# Editing a minibinder against an HI0074 family protein

The target is a bacterial nucleotidyltransferase substrate binding protein of the HI0074 family.

Target sequence: MELDFSSLQSAIAQLEKSLKFATSEMAQQDEELFDQLRNSVIQCFEFTYELSHKMLKRYLKETSASVDAAEFDSFADLIRTGNQHGLLRSDWSRWKVYRQARNDSSHTYDKSKAEAVYRLAPDFLEEAAYLFQQLSSKC

Starting minibinder: MSEREEADRLLRRLLRFVRKLPKVRRNRKYYYRLYNMLLKFLKFRRKSDSKSDLPELFEFFREQLDFFEKYLLDD

Predicted structure:
């Protein structure tokens, strides 16, 4: 397989590091600094989510029989197919939550939405790491 | 190079990208967030006398900017 997933790998690493800094003693000492580090977590979640979606879609299009190409335009069908291929850790119900968090991540000026996205980021880190591992093992 | 000099270099590099990006470019917000985070971190540093994870955090900022330049500008 000639597909390159290094951008997703880099995004996952940055999400992991951003969570480390946001939960650090340094962040506990200064609310203003924590707010910025939380925004970094949310930002890393955004491009990890986008790259996860992009790499999953690219992989399935490149390896499928092409009979279901139109179904990869629907997010629900993309996730269903990804699960059928063993690429995803969570089901559609959980991915709807991640999609809502991605939509809310554009509103970081809303502290309530920023906190909600931030709380989901560790779970999504595990999801993205699983996806990367599955994609890498099949190449 | 001292940590202060490294932070100043990173800030200037970030500012050049922020000023050059078209306002309608969808990735522009990521640079603004990183720029603001770096400014707040420098403000925090001036208030604190304690040793902190400064080198690791500066490396993280640099890695994020490198990622933006490699993957967001090339799209």
């Amino acid at each position: 397989m000639e597909l390159d997933f290094s951008s997703l790998q880099s995004a996952i690493a940055q999400l992991e590091k951003s969570l480390k800094f946001a939960t650090s003693e340094m962040a506990q000492q200064d609310e203003e600094l924590f707010d910025q580090l939380r925004n970094s977590v949310i930002q890393c979640f955004e491009f990890t989510y986008e790259l996860s979606h992009k790499m999953l879609k690219r992989y399935l299009k490149e390896t499928s029989a092409s009979v279901d190409a139109a179904e990869f335009d629907s997010f629900a069908d993309l996730i269903r197919t990804g699960n059928q291929h063993g690429l995803l850790r969570s089901d559609w119900s959980r991915w709807k939550v991640y999609r809502q968090a991605r939509n809310d991540s554009s509103h970081t000026y809303d502290k309530s939405k920023a906190e909600a996205v931030y709380r989901l980021a560790p779970d999504f880190l595990e999801e993205a790491a699983y996806l990367f591992q599955q994609l890498s093992s099949k190449c | 190079m001292s940590e202060r000099e490294e932070a100043d270099r990173l800030l200037r590099r970030l500012l050049r990208f922020v000023r050059k990006l078209p306002k309608v470019r969808r990735n522009r917000k990521y640079y603004y967030r990183l720029y603001n985070m770096l400014l707040k971190f420098l403000k925090f540093r001036r208030k604190s006398d304690s040793k902190s994870d400064l080198p690791e955090l500066f490396e993280f900022f640099r890695e994020q900017l490198d990622f933006f330049e490699k993957y967001l500008l090339d799209d």

All structures were modelled, and all effects on binding were predicted from those models rather than measured.

## K40L and F68N

The first mutant, K40L with F68N, was neither favored nor disfavored by the calculation. On the binder's second helix, Lys40 had rested against target Gln36, and leucine also reached Glu32 and Leu33. On the third helix, Asn68 met target Phe47 as phenylalanine had. The starting design remained the template.

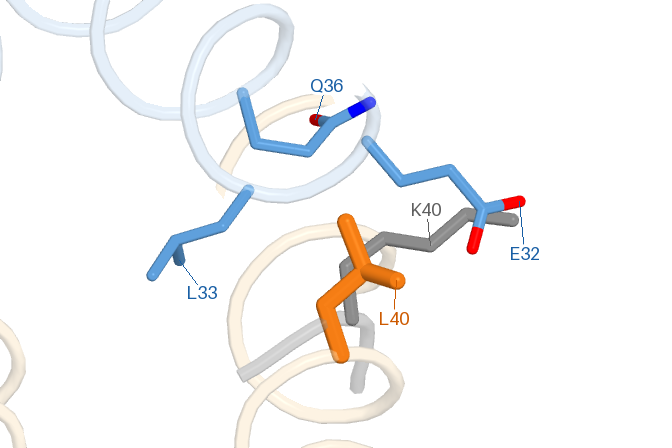
K40L beside target Glu32, Leu33 and Gln36, with the old side chain gray, the new one orange and target residues blue. In every panel, a dashed line is a polar contact in that particular model; the text counts only contacts that most of the models share.

## E56D and F68W

Pairing E56D with F68W made no appreciable difference. Asp56, on the third helix, stayed against target Phe21 but lost glutamate's salt bridge to Lys20. The larger Trp68 covered target Gln43 as well as Phe47. Neither edit was kept.

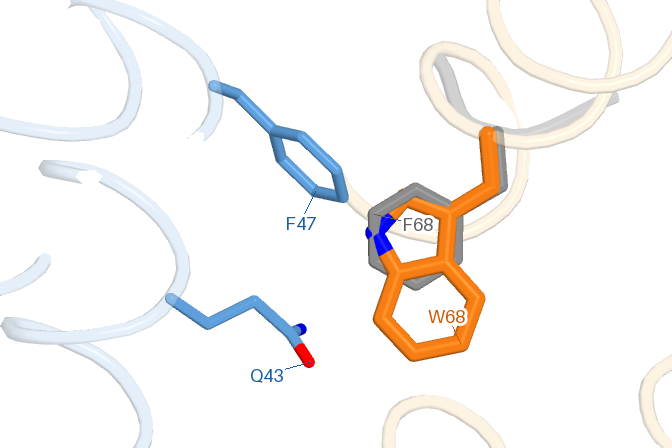
F68W with target Gln43 and Phe47.

## K40R and L57Y

The calculation was indifferent to K40R with L57Y. Arg40 formed salt bridges to target Asp30 and Glu32, but binder Lys43 lost its own to Glu32, so the gain may have been partly an exchange. Tyr57, on the third helix, added target Leu37 to leucine's partners, Phe21 and Met26. The template stood.

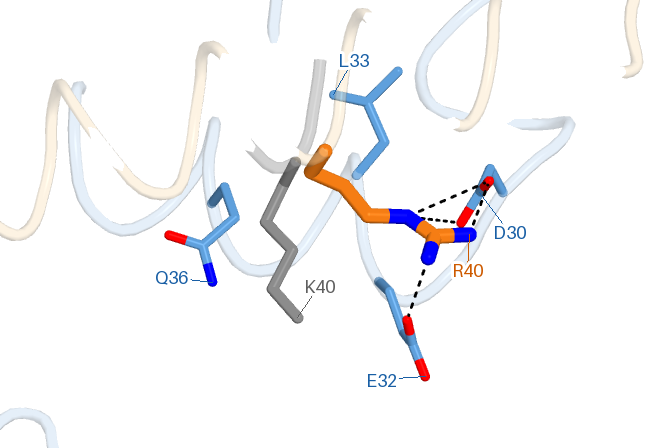
K40R with target Asp30, Glu32, Leu33 and Gln36.

## Q64S

Q64S was neutral and was not retained. Gln64, on the third helix, had only grazed target Gln14, Ser40, Gln43 and Cys44. Serine hydrogen-bonded to Gln14, which apparently added little.

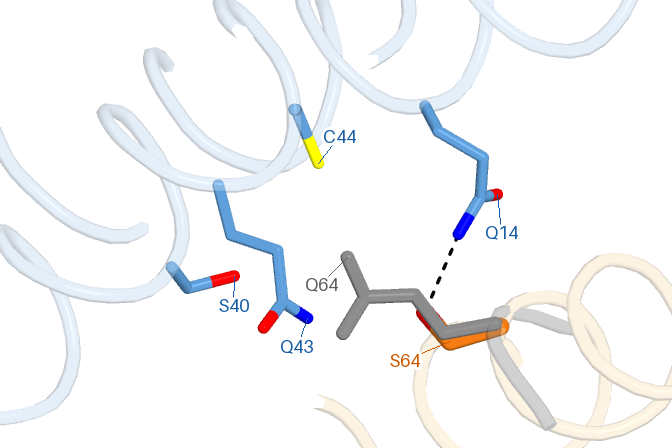
Q64S among target Gln14, Ser40, Gln43 and Cys44.

## K29Y and E63I

K29Y with E63I was disfavored by the calculation. Lys29, on the second helix, had paired with target Glu46 despite the like charge of Arg102 nearby; tyrosine merely brushed Ser106 and Thr108. On the third helix, Ile63 lay against target Gln14, giving up glutamate's salt bridge to Lys17. Either lost charge pair could explain the decline.

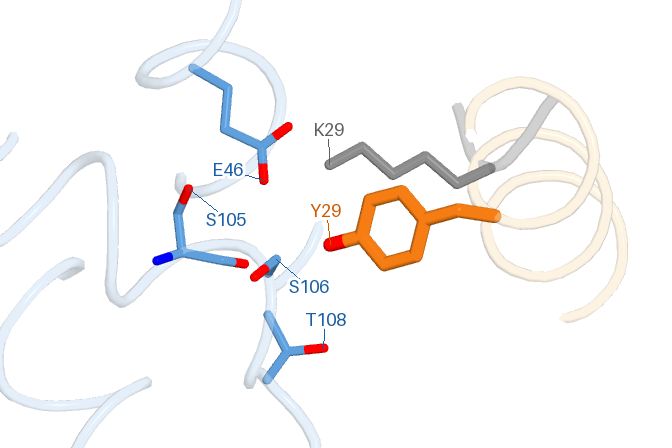
K29Y near target Glu46, Ser105, Ser106 and Thr108.

## F68I

F68I alone drew no preference either way and was set aside. Isoleucine still met target Phe47, and binder Gln64 gained a hydrogen bond to target Ser40. Together with the asparagine and tryptophan mutants, this suggested that position 68 did not need a ring.

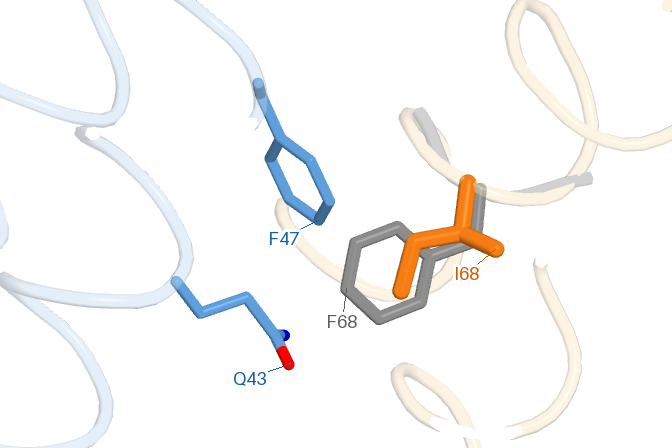
F68I with target Gln43 and Phe47.

## F60S

The calculation disfavored F60S. From the third helix, Phe60 had spread across target Gln14, Lys17, Ser18 and Phe21, whereas serine reached only Phe21. Losing the ring probably left this patch poorly filled, and new contacts from binder Gln64 and Phe68 did not compensate.

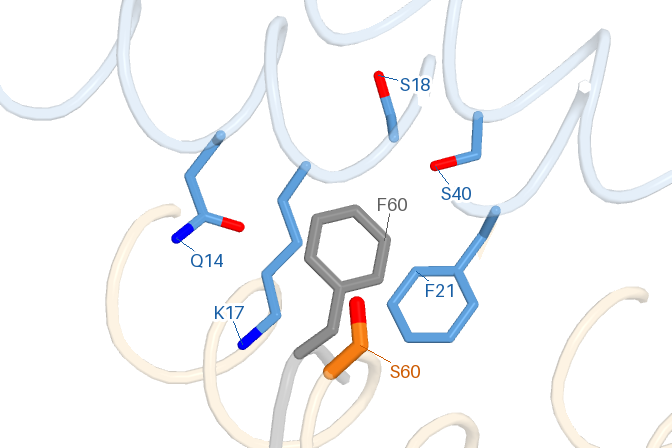
F60S with target Gln14, Lys17, Ser18, Phe21 and Ser40.

## K29Y and E63P

K29Y combined with E63P was strongly disfavored. The binder could not be placed reliably, so no new contacts could be read. Neither replacement could form the original salt bridges to target Glu46 and Lys17. Proline also lacks the backbone hydrogen a helix needs, which may explain why this pair fared worse than K29Y with E63I.

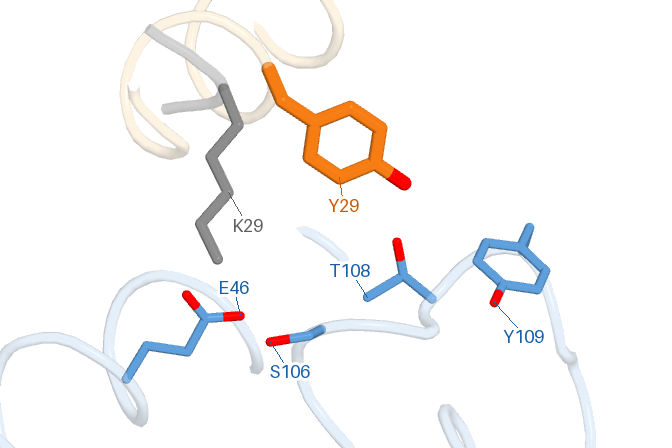
K29Y, laid onto the template's pose, near target Glu46, Ser106, Thr108 and Tyr109.

## K40Y and E56D

K40Y with E56D came out level with the template, which was retained. Tyr40 hydrogen-bonded to target Asp30 and lay along Glu32, Leu33 and Gln36, while Asp56 again lacked the bridge to target Lys20. Position 40 seemed to accept charged, aliphatic and aromatic side chains, though each had come with another edit.

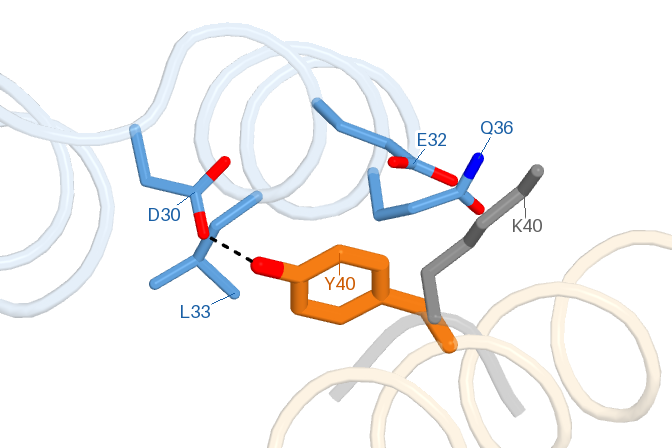
K40Y with target Asp30, Glu32, Leu33 and Gln36.

## E56D

On its own, E56D was neither favored nor disfavored, and it was not kept. The shorter acid stayed against target Phe21 without pairing with Lys20, so that salt bridge appeared dispensable.

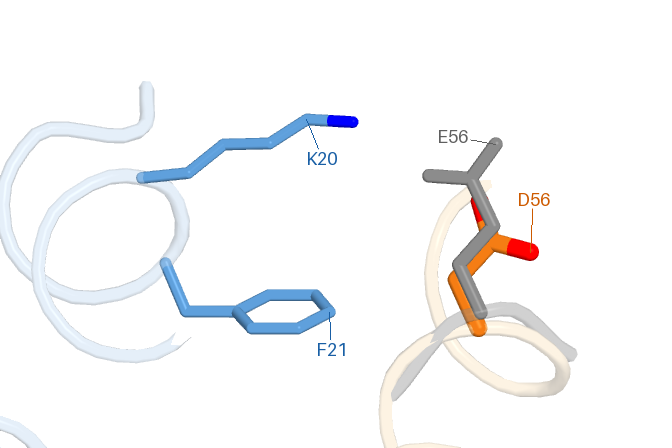
E56D beside target Lys20 and Phe21.

## F41I and Y71M

F41I with Y71M was favored by the calculation and became the template. On the second helix, Phe41 had leaned on target Met26 and Leu33; isoleucine scarcely reached Leu33. Near the end of the third helix, Met71 gave up tyrosine's hydrogen bond to target Ser6, kept Ser7 and gained Phe47, a suitable partner for a flexible nonpolar chain.

Elsewhere, binder Phe60 reached target Leu37 and binder Gln64 bonded to target Gln14, while binder Tyr30 and Arg33 lost their polar links to target Glu46. The helices may have settled differently, but neither edit could be credited separately.

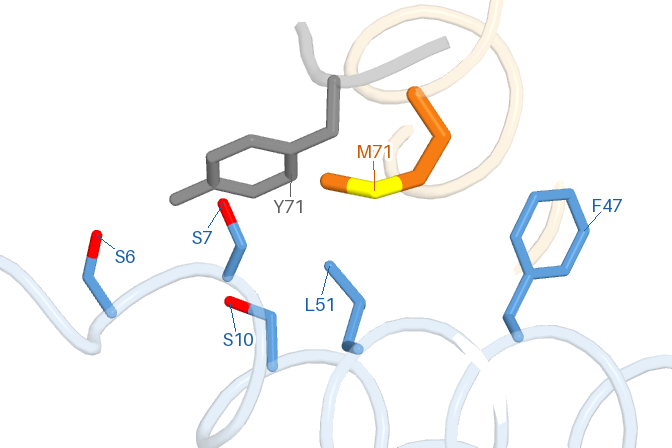
Y71M with target Ser6, Ser7, Ser10, Phe47 and Leu51.

## K70R

The calculation did not distinguish K70R from the new template, so lysine stayed. Both side chains, late in the third helix, only skimmed target Ser10, and the swap preserved the charge.

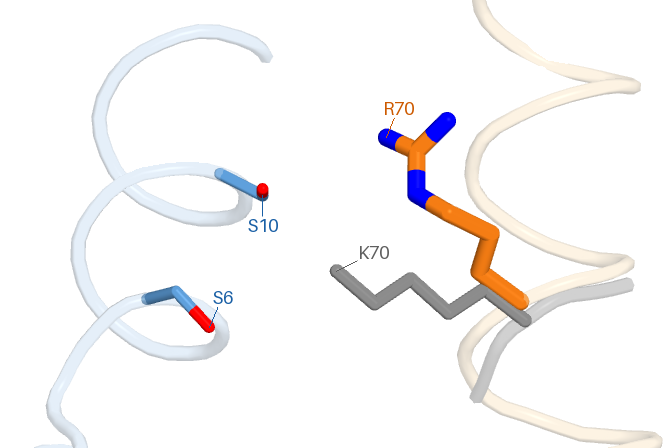
K70R near target Ser6 and Ser10.

## R33S

R33S was strongly favored and was carried forward. In the template, Arg33 on the second helix had lain against target Gln43 and hydrogen-bonded to Thr108. Ser33 instead formed hydrogen bonds to target Asn39 and Gln43, plus one involving the backbone to Gln36. A short hydroxyl side chain probably fitted close against these amides better than a long, flexible arginine. Binder Lys70 also gained a hydrogen bond to target Ser10.

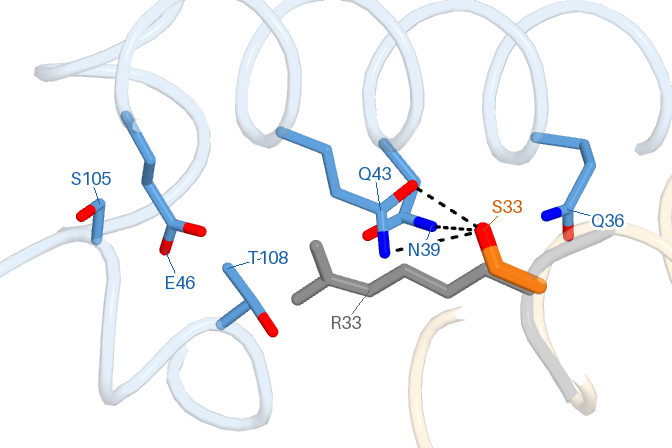
R33S with target Gln36, Asn39, Gln43, Glu46, Ser105 and Thr108.

## L34Y

The calculation came down heavily against L34Y. Leu34, on the second helix, had made no consistent contact with the target. Tyrosine hydrogen-bonded to target Ser40, but binder Ser33 lost its bonds to target Asn39 and Gln43, and binder Lys29 its bridge to target Glu46. The bulkier ring may have disturbed how this helix sat.

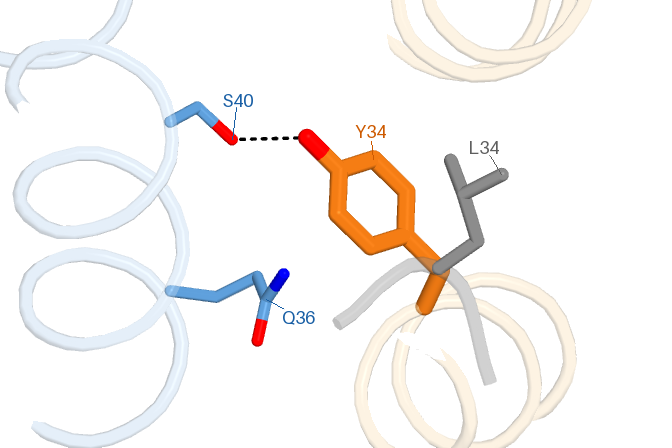
L34Y near target Gln36 and Ser40.

## S33M and F67Y

S33M with F67Y was disfavored. Met33 rested against target Asn39, Ser40 and Gln43 without serine's hydrogen bonds. On the third helix, Tyr67 kept phenylalanine's partners, target Ser10, Ala11, Gln14 and Phe47, although binder Lys70 lost hold of Ser10. Losing serine's bonds was a plausible cause, but the added hydroxyl at 67 could also have contributed.

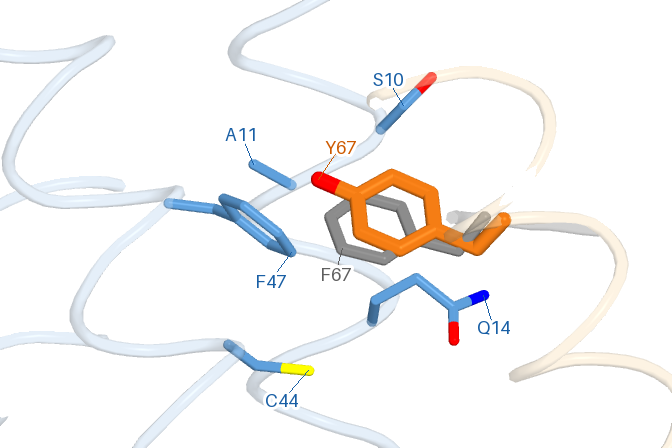
F67Y with target Ser10, Ala11, Gln14, Cys44 and Phe47.

## L34Y and M37I

L34Y with M37I was strongly disfavored by the calculation. Neither new residue held a consistent target contact, whereas Met37, a turn along the same helix, had rested on target Gln36. Binder Ser33 again lost its bond to target Asn39. Since L34Y alone had also been heavily disfavored, the effect of M37I remained unclear.

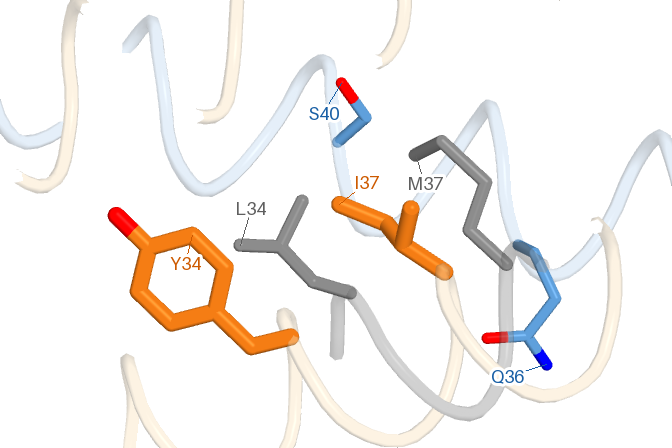
M37I and L34Y near target Gln36 and Ser40.

## The final design

The best design was the R33S mutant, which also carried F41I and Y71M. It was strongly favored over the start, and its interface was predicted with confidence.

Final sequence: MSEREEADRLLRRLLRFVRKLPKVRRNRKYYYSLYNMLLKILKFRRKSDSKSDLPELFEFFREQLDFFEKMLLDD

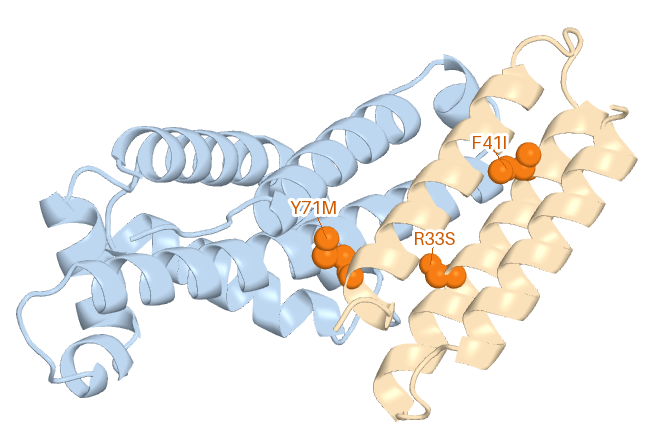
The final complex, with the target pale blue, the binder pale orange and side chains that differ from the start as orange spheres.

## What this target wants from a binder

The predictions favored a small polar side chain at binder position 33, where serine bonded to target Asn39 and Gln43, and a large nonpolar one at 60, where phenylalanine covered target Lys17, Ser18, Phe21 and Leu37. Methionine at 71 was favored together with isoleucine at 41. In the final model, binder Tyr30, Phe67, Phe68 and Met71 gathered around target Phe47, while binder Phe44 and Leu57 covered target Met26.

The calculation preferred keeping binder Lys29 and Glu63, opposite target Glu46 and Lys17, although they were only replaced together. Binder positions 40, 56, 64, 68 and 70 tolerated the substitutions tried, and extra contacts there brought no predicted gain. The predictions argued against tyrosine at 34, serine at 60 and, less directly, a long side chain at 33 or proline within the third helix.